YoeB binder notes: a nanobody against the helical face of the toxin

The target is endoribonuclease YoeB, a bacterial toxin that cuts mRNA at the ribosome. The binder is a nanobody of 120 residues. All structures here are computed models, and each verdict on binding is read from those models and their interface scores; nothing is measured.

Target sequence: MAVLFPPRDDPARLIVLDEQVLADLTYWIRTEPRTAMRIVQLIEHASRDPLQGIGKPEPLKHRGADYWSRRITQEHRLVYLVRSDRVVFIQARYHY

Starting nanobody: QVQLQESGGGLVQPGGSLRLSCAASGLNFNSYLMLWYRQAPGKERELVATTVSSSGWTWYADSVKGRFTISRDNAKNTVSLQMNSLKPEDTAVYYCNLFFPRGGQVYEYWGQGTQVTVSS

Folding the sequences together gives this model.
């Protein structure tokens, strides 16, 4: 179900991948692996610094407090929820 | 520049096993996506298996699921494909394909391929 990325040199939040993100990664691996690699990069960066960095992090206030997005492409977003101890990745396909 | 070299191909009888390896040189190894493709004569190249280096997450095509296993050897910067219960339909040239990020871009590399032939 959830797949955790390995710990890094600095303290980082746990990475939690919802089943939808795993399905989205499978889609990208089968159709456009360059985009899949971009998503992996964004997940790693967001787990270290959820509010800043690559992909133009933006809050998704309409979804609720602590929901954020980063740009995968012009058409697609990585959506995640920031908690004190973890980052929950919800979706890695489509735009809202 | 990154270079990829496949090895481990050969001739094997149906039901046999082979282990392919893809050695990467020149790679700065925080994170990468490694894929195995195969191409039989007269057919389109098809994706067989993949792994994400940082997490160890894997995916397999239905045609090989349960028979093939992808793994990494961190000490040697290699990714391997263990192929068990081989069938004549597995006959193909097998290629490794790598994507990795550097300087805000994602780069793609291909190996030269290694032949696998399953025949009695």

Numbering runs sequentially along each chain, so it differs from the usual antibody schemes. The site is mostly helical. Target L22, L25, I29, P33, A36, M37 and V40 offer a greasy surface, with I15 and L17 on nearby strands, while R30, R34, Q41, E44 and H45 add polar and charged groups. In the starting model, L33, L35 and F99 of the binder cover P33, with L33 and F99 also reaching M37. W57 and W59 lie against the helix around L22, T26, I29 and R30. S31 and S54 hydrogen-bond to target E44, and binder E108 forms a salt bridge with R34. The starting design is the first parent, and each step is compared with the parent of the moment.

Step 1 is S55N/Y107E. In the parent, S55 in CDR2 touches target F5, and Y107 in CDR3 only grazes R34. Should S55N/Y107E be made, recognition of the target will probably improve, so the model suggests, and the variant becomes the new parent. N55 now rests on L4, while E107 still makes only slight contact with R34. A negative charge near that arginine may help, but the two substitutions are not separated.

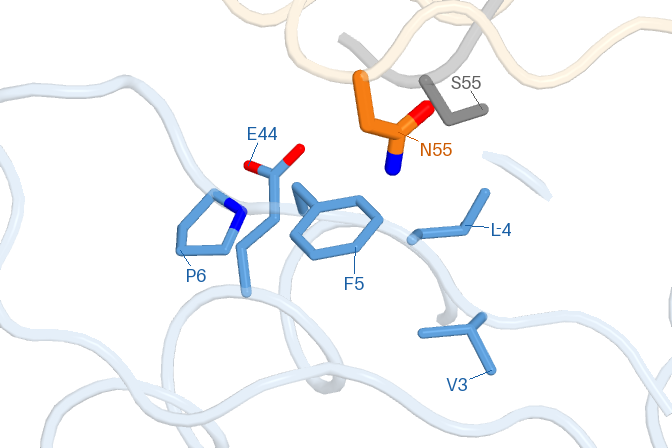
Close-up of S55N, with the old side chain in gray, the new one in orange and target residues V3, L4, F5, P6 and E44 in blue. In every panel, a dashed line is a polar contact in that particular model; some don't hold up in repeat predictions, and the text doesn't count them.

Step 2 is Y32H/L33Y, in CDR1. Y32 makes slight contact with M37, and L33 sits against P33 and M37. The Y32H/L33Y variant binds the target much worse, probably, and the parent stays. The model finds no reliable placement for it, so there are no new contacts to read. Tyrosine is larger and more polar than leucine, which may not suit this greasy spot.

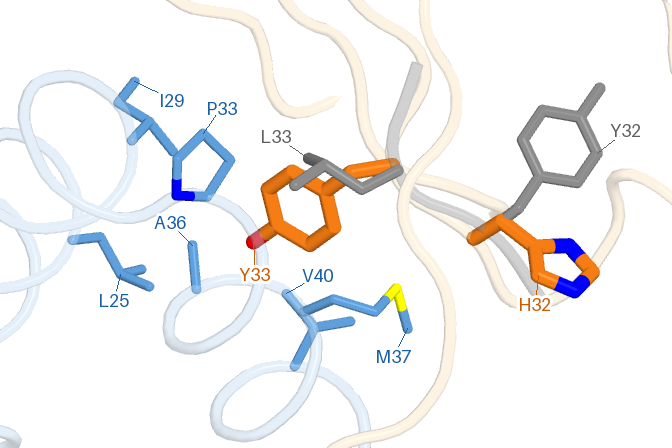
Close-up of Y32H/L33Y laid onto the parent's pose, with target L25, I29, P33, A36, M37 and V40.

Step 3 is W59Q/P101V. W59 in CDR2 covers T26, I29 and R30, and P101 in CDR3 touches M37 and Q41. The W59Q/P101V variant, modelled in complex with the target, is seemingly a much weaker binder, so it is dropped. Its pose is too uncertain to interpret. The likeliest loss is the broad aromatic surface of W59, which glutamine cannot replace.

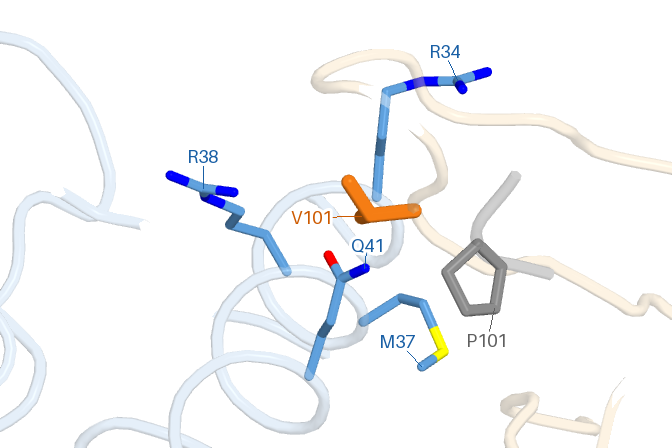
Close-up of P101V laid onto the parent's pose, with target R34, M37, R38 and Q41.

Step 4 is F99Y/V106K, both in CDR3. F99 packs against P33, R34 and M37. V106 touches R34 and M37, and its backbone hydrogen-bonds to R34. Applied to this binder, F99Y/V106K is predicted to be strongly detrimental to binding the target, and the parent is kept. No trustworthy complex emerges. Both substitutions add polarity to a largely apolar patch, a plausible cause.

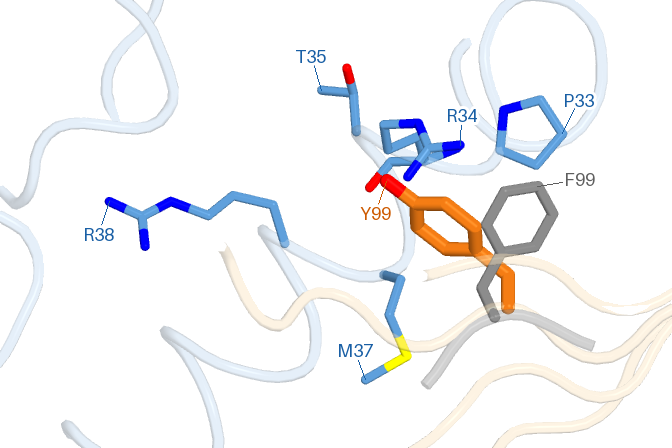
Close-up of F99Y laid onto the parent's pose, with target P33, R34, T35, M37 and R38.

Step 5 is F99M/F100N. It changes F99 again, along with its neighbor F100, which makes only slight contact with M37. The interaction between the target and the F99M/F100N variant suffers badly, by prediction, and the parent carries on. Again the binding mode cannot be modelled with confidence. Methionine is greasy but not aromatic, so the loss of the flat ring may matter, though F100N could contribute.

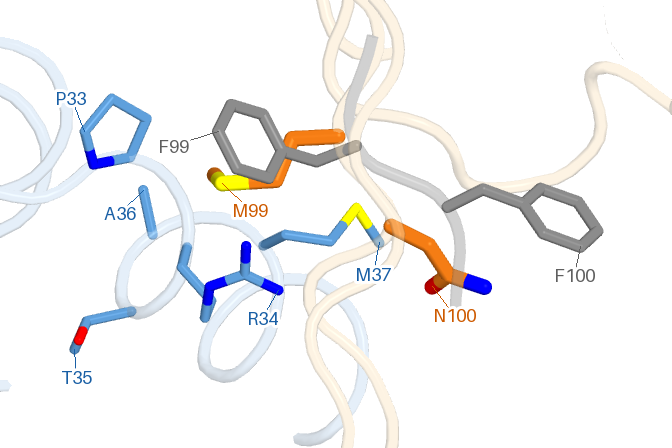
Close-up of F99M/F100N laid onto the parent's pose, with target P33, R34, T35, A36 and M37.

Step 6 is Y32A/L33F. It returns to the CDR1 pair, where L33 covers P33 and M37 and Y32 lies at the edge of M37. Should Y32A/L33F be made, recognition of the target will deteriorate sharply, according to the model, and the parent is unchanged. The variant has no dependable pose. Phenylalanine is apolar but bulkier than leucine, so size may be the difficulty at 33; the loss of the Y32 ring is an alternative.

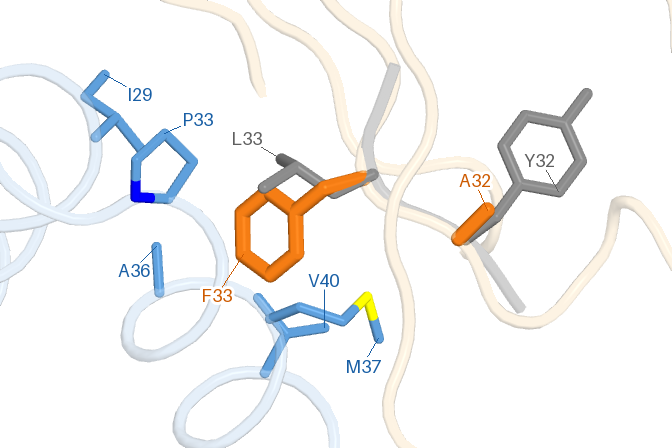
Close-up of Y32A/L33F laid onto the parent's pose, with target I29, P33, A36, M37 and V40.

Step 7 is P101A/V106S. P101 touches M37 and Q41, and V106 adds its side chain against R34 and M37 besides its backbone hydrogen bond to R34. The P101A/V106S variant binds the target much worse, probably, and goes no further. The model cannot settle where it sits. Both new side chains are smaller, which would leave less surface to cover M37.

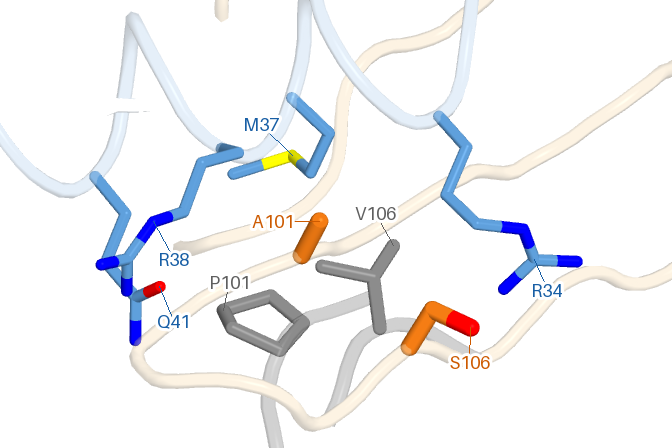
Close-up of P101A/V106S laid onto the parent's pose, with target R34, M37, R38 and Q41.

Step 8 is V52L/S54Y, in CDR2. V52 packs against V40, and S54 hydrogen-bonds to target E44. The V52L/S54Y variant, modelled in complex with the target, is seemingly a much weaker binder, and the parent holds. This time there is a pose to inspect: L52 still meets V40, and Y54 touches P7 and E44, without the hydrogen bond. Both side chains are larger, so crowding is possible, but the contacts alone do not explain so large a drop.

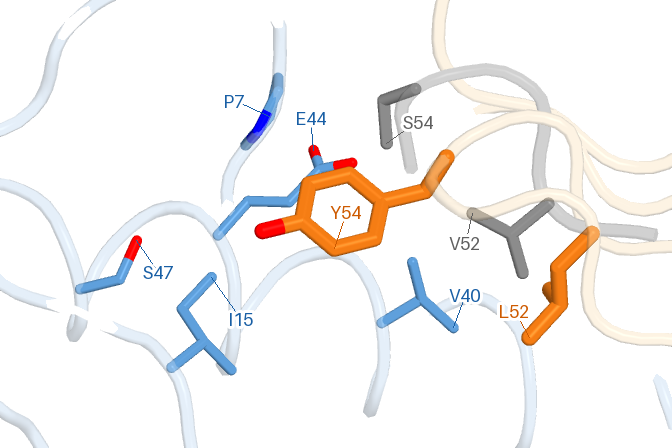
Close-up of V52L/S54Y, with target P7, I15, V40, E44 and S47.

Step 9 is S31N/W59Q. S31 in CDR1 hydrogen-bonds to target E44, and W59 spans T26, I29 and R30. Applied to this binder, S31N/W59Q is predicted to be detrimental to binding the target, and the parent remains. N31 keeps the hydrogen bond to E44 and packs against it too, whereas Q59 reaches only T26. The lost contacts with I29 and R30 fit the smaller, non-aromatic side chain at 59.

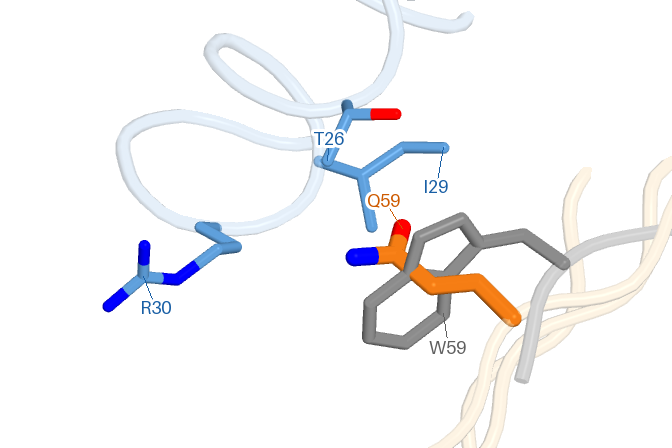
Close-up of W59Q, with target T26, I29 and R30.

Step 10 is L33D/S54K. L33 lies on P33 and M37, and S54 hydrogen-bonds to target E44. The interaction between the target and the L33D/S54K variant suffers badly, by prediction, so the substitutions are not carried forward. No clear pose is available. A charged aspartate is a poor match for the apolar surface under position 33, and this may outweigh any attraction between K54 and E44.

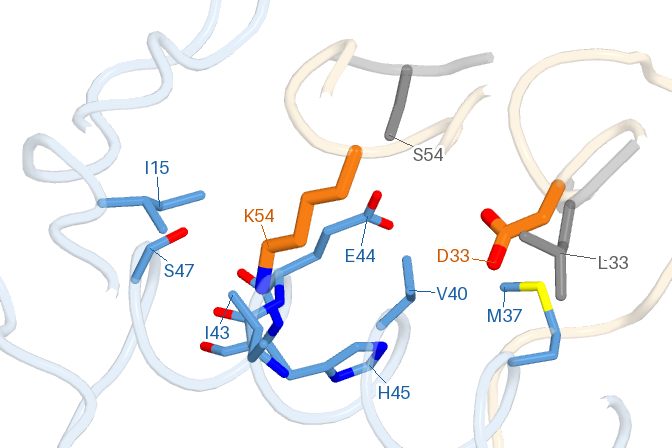
Close-up of L33D/S54K laid onto the parent's pose, with target I15, M37, V40, I43, E44, H45 and S47.

Step 11 is V106K/E108Q. V106 contacts R34 and M37, and E108 forms a salt bridge with R34. Should V106K/E108Q be made, recognition of the target will deteriorate sharply, the model indicates, and the parent stands. Its placement is unresolved. The pair adds a positive charge and removes a negative one near the positive R34, an electrostatically unfavorable change.

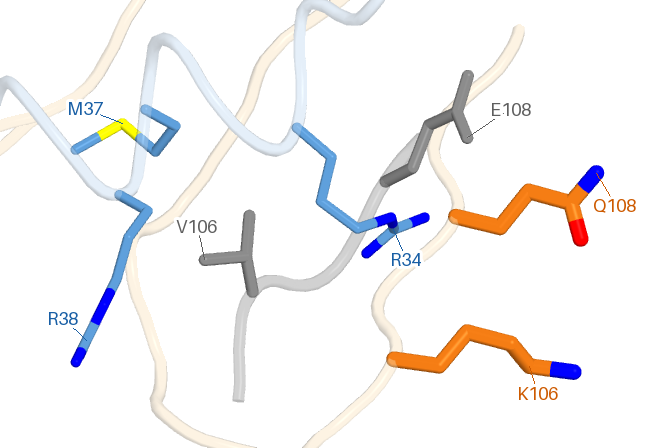
Close-up of V106K/E108Q laid onto the parent's pose, with target R34, M37 and R38.

Step 12 is W59Q/P101I. W59 covers T26, I29 and R30, and P101 meets M37 and Q41. The W59Q/P101I variant binds the target much worse, probably, and is set aside. The modelled complex is not reliable enough to yield contacts. Losing the indole of W59 is again a plausible cause, though isoleucine at 101 is not tested alone.

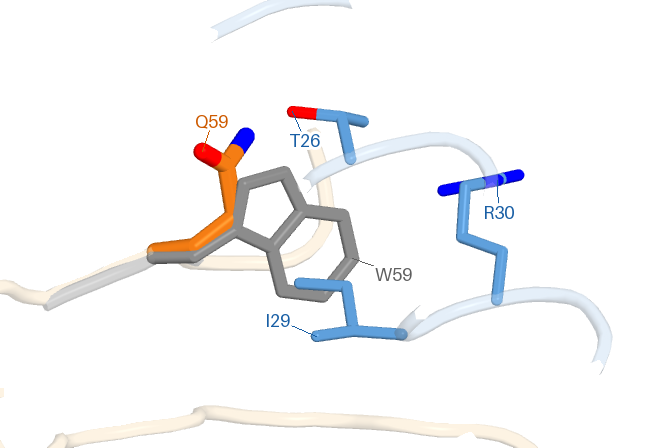
Close-up of W59Q laid onto the parent's pose, with target T26, I29 and R30.

Step 13 is T50M/V52N, in CDR2. T50 packs against I29, and V52 against V40. The T50M/V52N variant, modelled in complex with the target, is seemingly a much weaker binder, and the parent is retained. The pose is undefined. Asparagine gives V40 a polar partner in place of an apolar one, while methionine is longer than threonine; either could hurt.

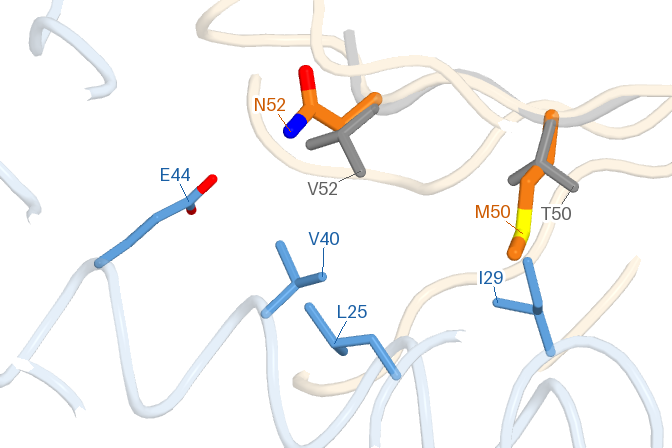
Close-up of T50M/V52N laid onto the parent's pose, with target L25, I29, V40 and E44.

Step 14 is F99W/V106D. F99 sits on P33, R34 and M37, and V106 on R34 and M37. Applied to this binder, F99W/V106D is predicted to be strongly detrimental to binding the target, and the parent does not change. There is no credible binding mode to describe. D106 brings a negative charge near R34, yet any gain does not rescue the pair; the loss of an apolar side chain beside M37 may cost more.

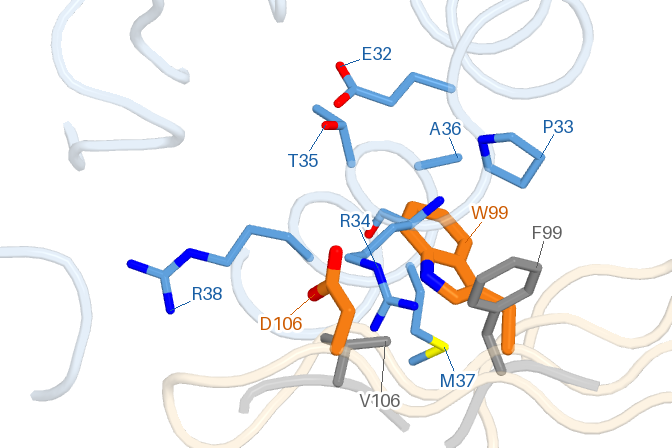
Close-up of F99W/V106D laid onto the parent's pose, with target E32, P33, R34, T35, A36, M37 and R38.

Step 15 is L35G/F99N. L35 in CDR1 packs against P33, which F99 also covers along with R34 and M37. The interaction between the target and the L35G/F99N variant suffers badly, by prediction, leaving the parent in place. The model offers no firm pose. Two apolar side chains disappear from around P33, which likely strips away much of the greasy contact.

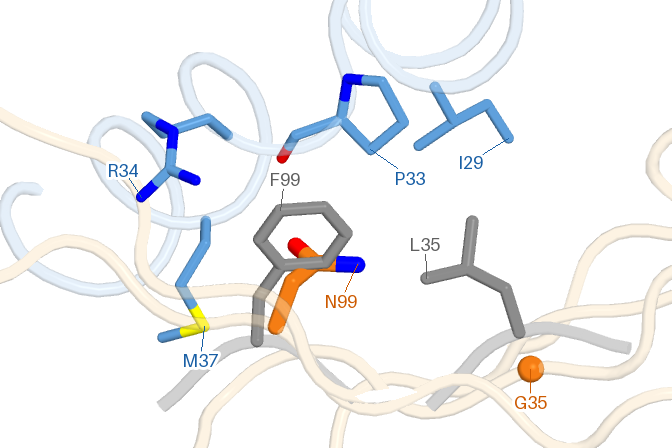
Close-up of L35G/F99N laid onto the parent's pose, with target I29, P33, R34 and M37.

Step 16 is S31G/W59Q. S31 hydrogen-bonds to target E44, and W59 covers T26, I29 and R30. Should S31G/W59Q be made, recognition of the target will deteriorate sharply, on the model's evidence, and the parent persists. No stable picture of the complex results. Glycine has no side chain to bond with E44; S31N, with the same W59Q, is predicted to lose less.

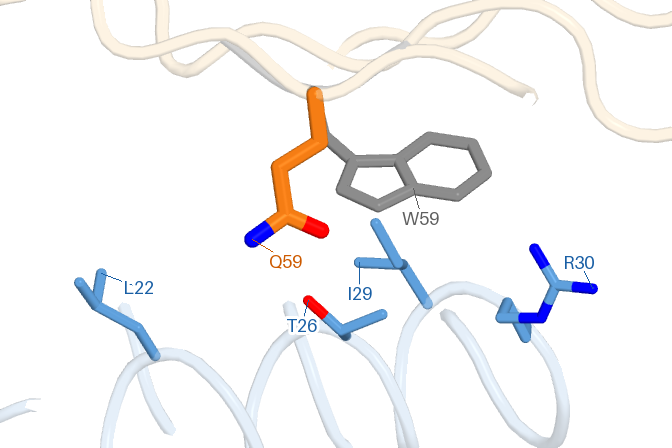
Close-up of W59Q laid onto the parent's pose, with target L22, T26, I29 and R30.

Step 17 is N55T/P101E. N55, from step 1, rests on L4, and P101 touches M37 and Q41. The N55T/P101E variant binds the target better, probably, and becomes the new parent. T55 now packs against I15, E101 hydrogen-bonds to Q41, and L33 also gains contact with A36. A polar side chain beside the polar Q41 is a sensible match, but the share owed to each substitution is unknown.

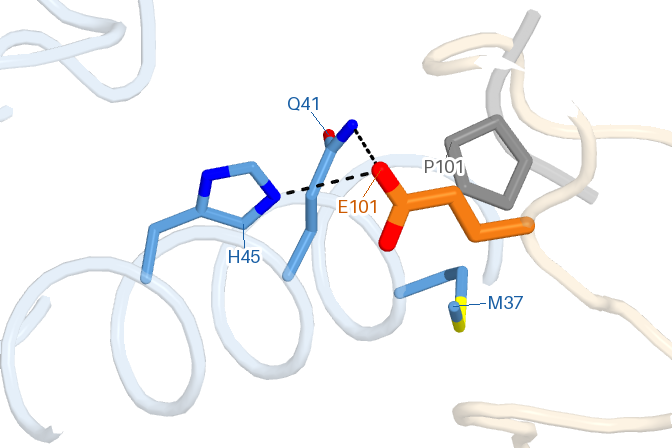
Close-up of P101E, with target M37, Q41 and H45.

The step 17 variant is the best design overall. It differs from the start by S55T, P101E and Y107E, and is predicted to bind far better than the starting design.

Final nanobody: QVQLQESGGGLVQPGGSLRLSCAASGLNFNSYLMLWYRQAPGKERELVATTVSSTGWTWYADSVKGRFTISRDNAKNTVSLQMNSLKPEDTAVYYCNLFFERGGQVEEYWGQGTQVTVSS

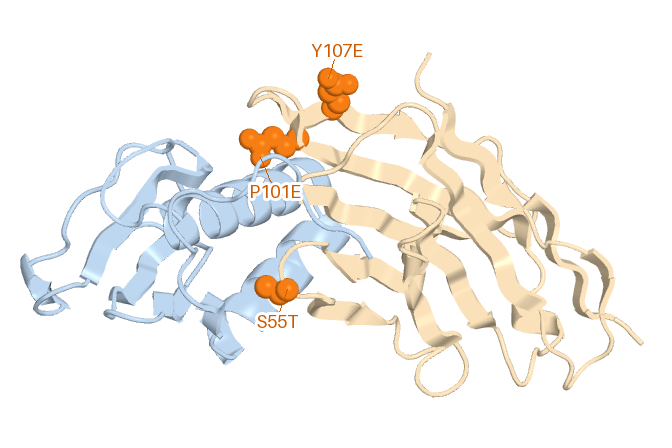
The whole final complex, with the target in pale blue, the binder in pale orange and the side chains that differ from the start as orange spheres.

What this target wants from a binder, as far as the predictions go, is a greasy core with polar contacts around it. They favor leucine at 33 and 35 and phenylalanine at 99 over P33 and M37; every replacement tried there fares much worse, though always alongside another substitution. They favor tryptophan at 59, since glutamine loses in all four pairings, and valine at 106, where lysine, serine and aspartate all fail in pairs. W57 and L47 also cover the helix but are never varied. T50 and V52 are best left small and apolar enough to meet I29 and V40, on thinner evidence. Around the rim, the predictions favor a hydrogen-bonding side chain at 31 for target E44, a negative one at 108 for R34, and glutamate at 101 for Q41. Serine at 54 is the safer choice beside E44, though its replacements are tested only in pairs. Position 55 tolerates change, with threonine in the best design. The things to avoid are polar or oversized side chains in the core, loss of the W59 ring, and added positive charge near R34.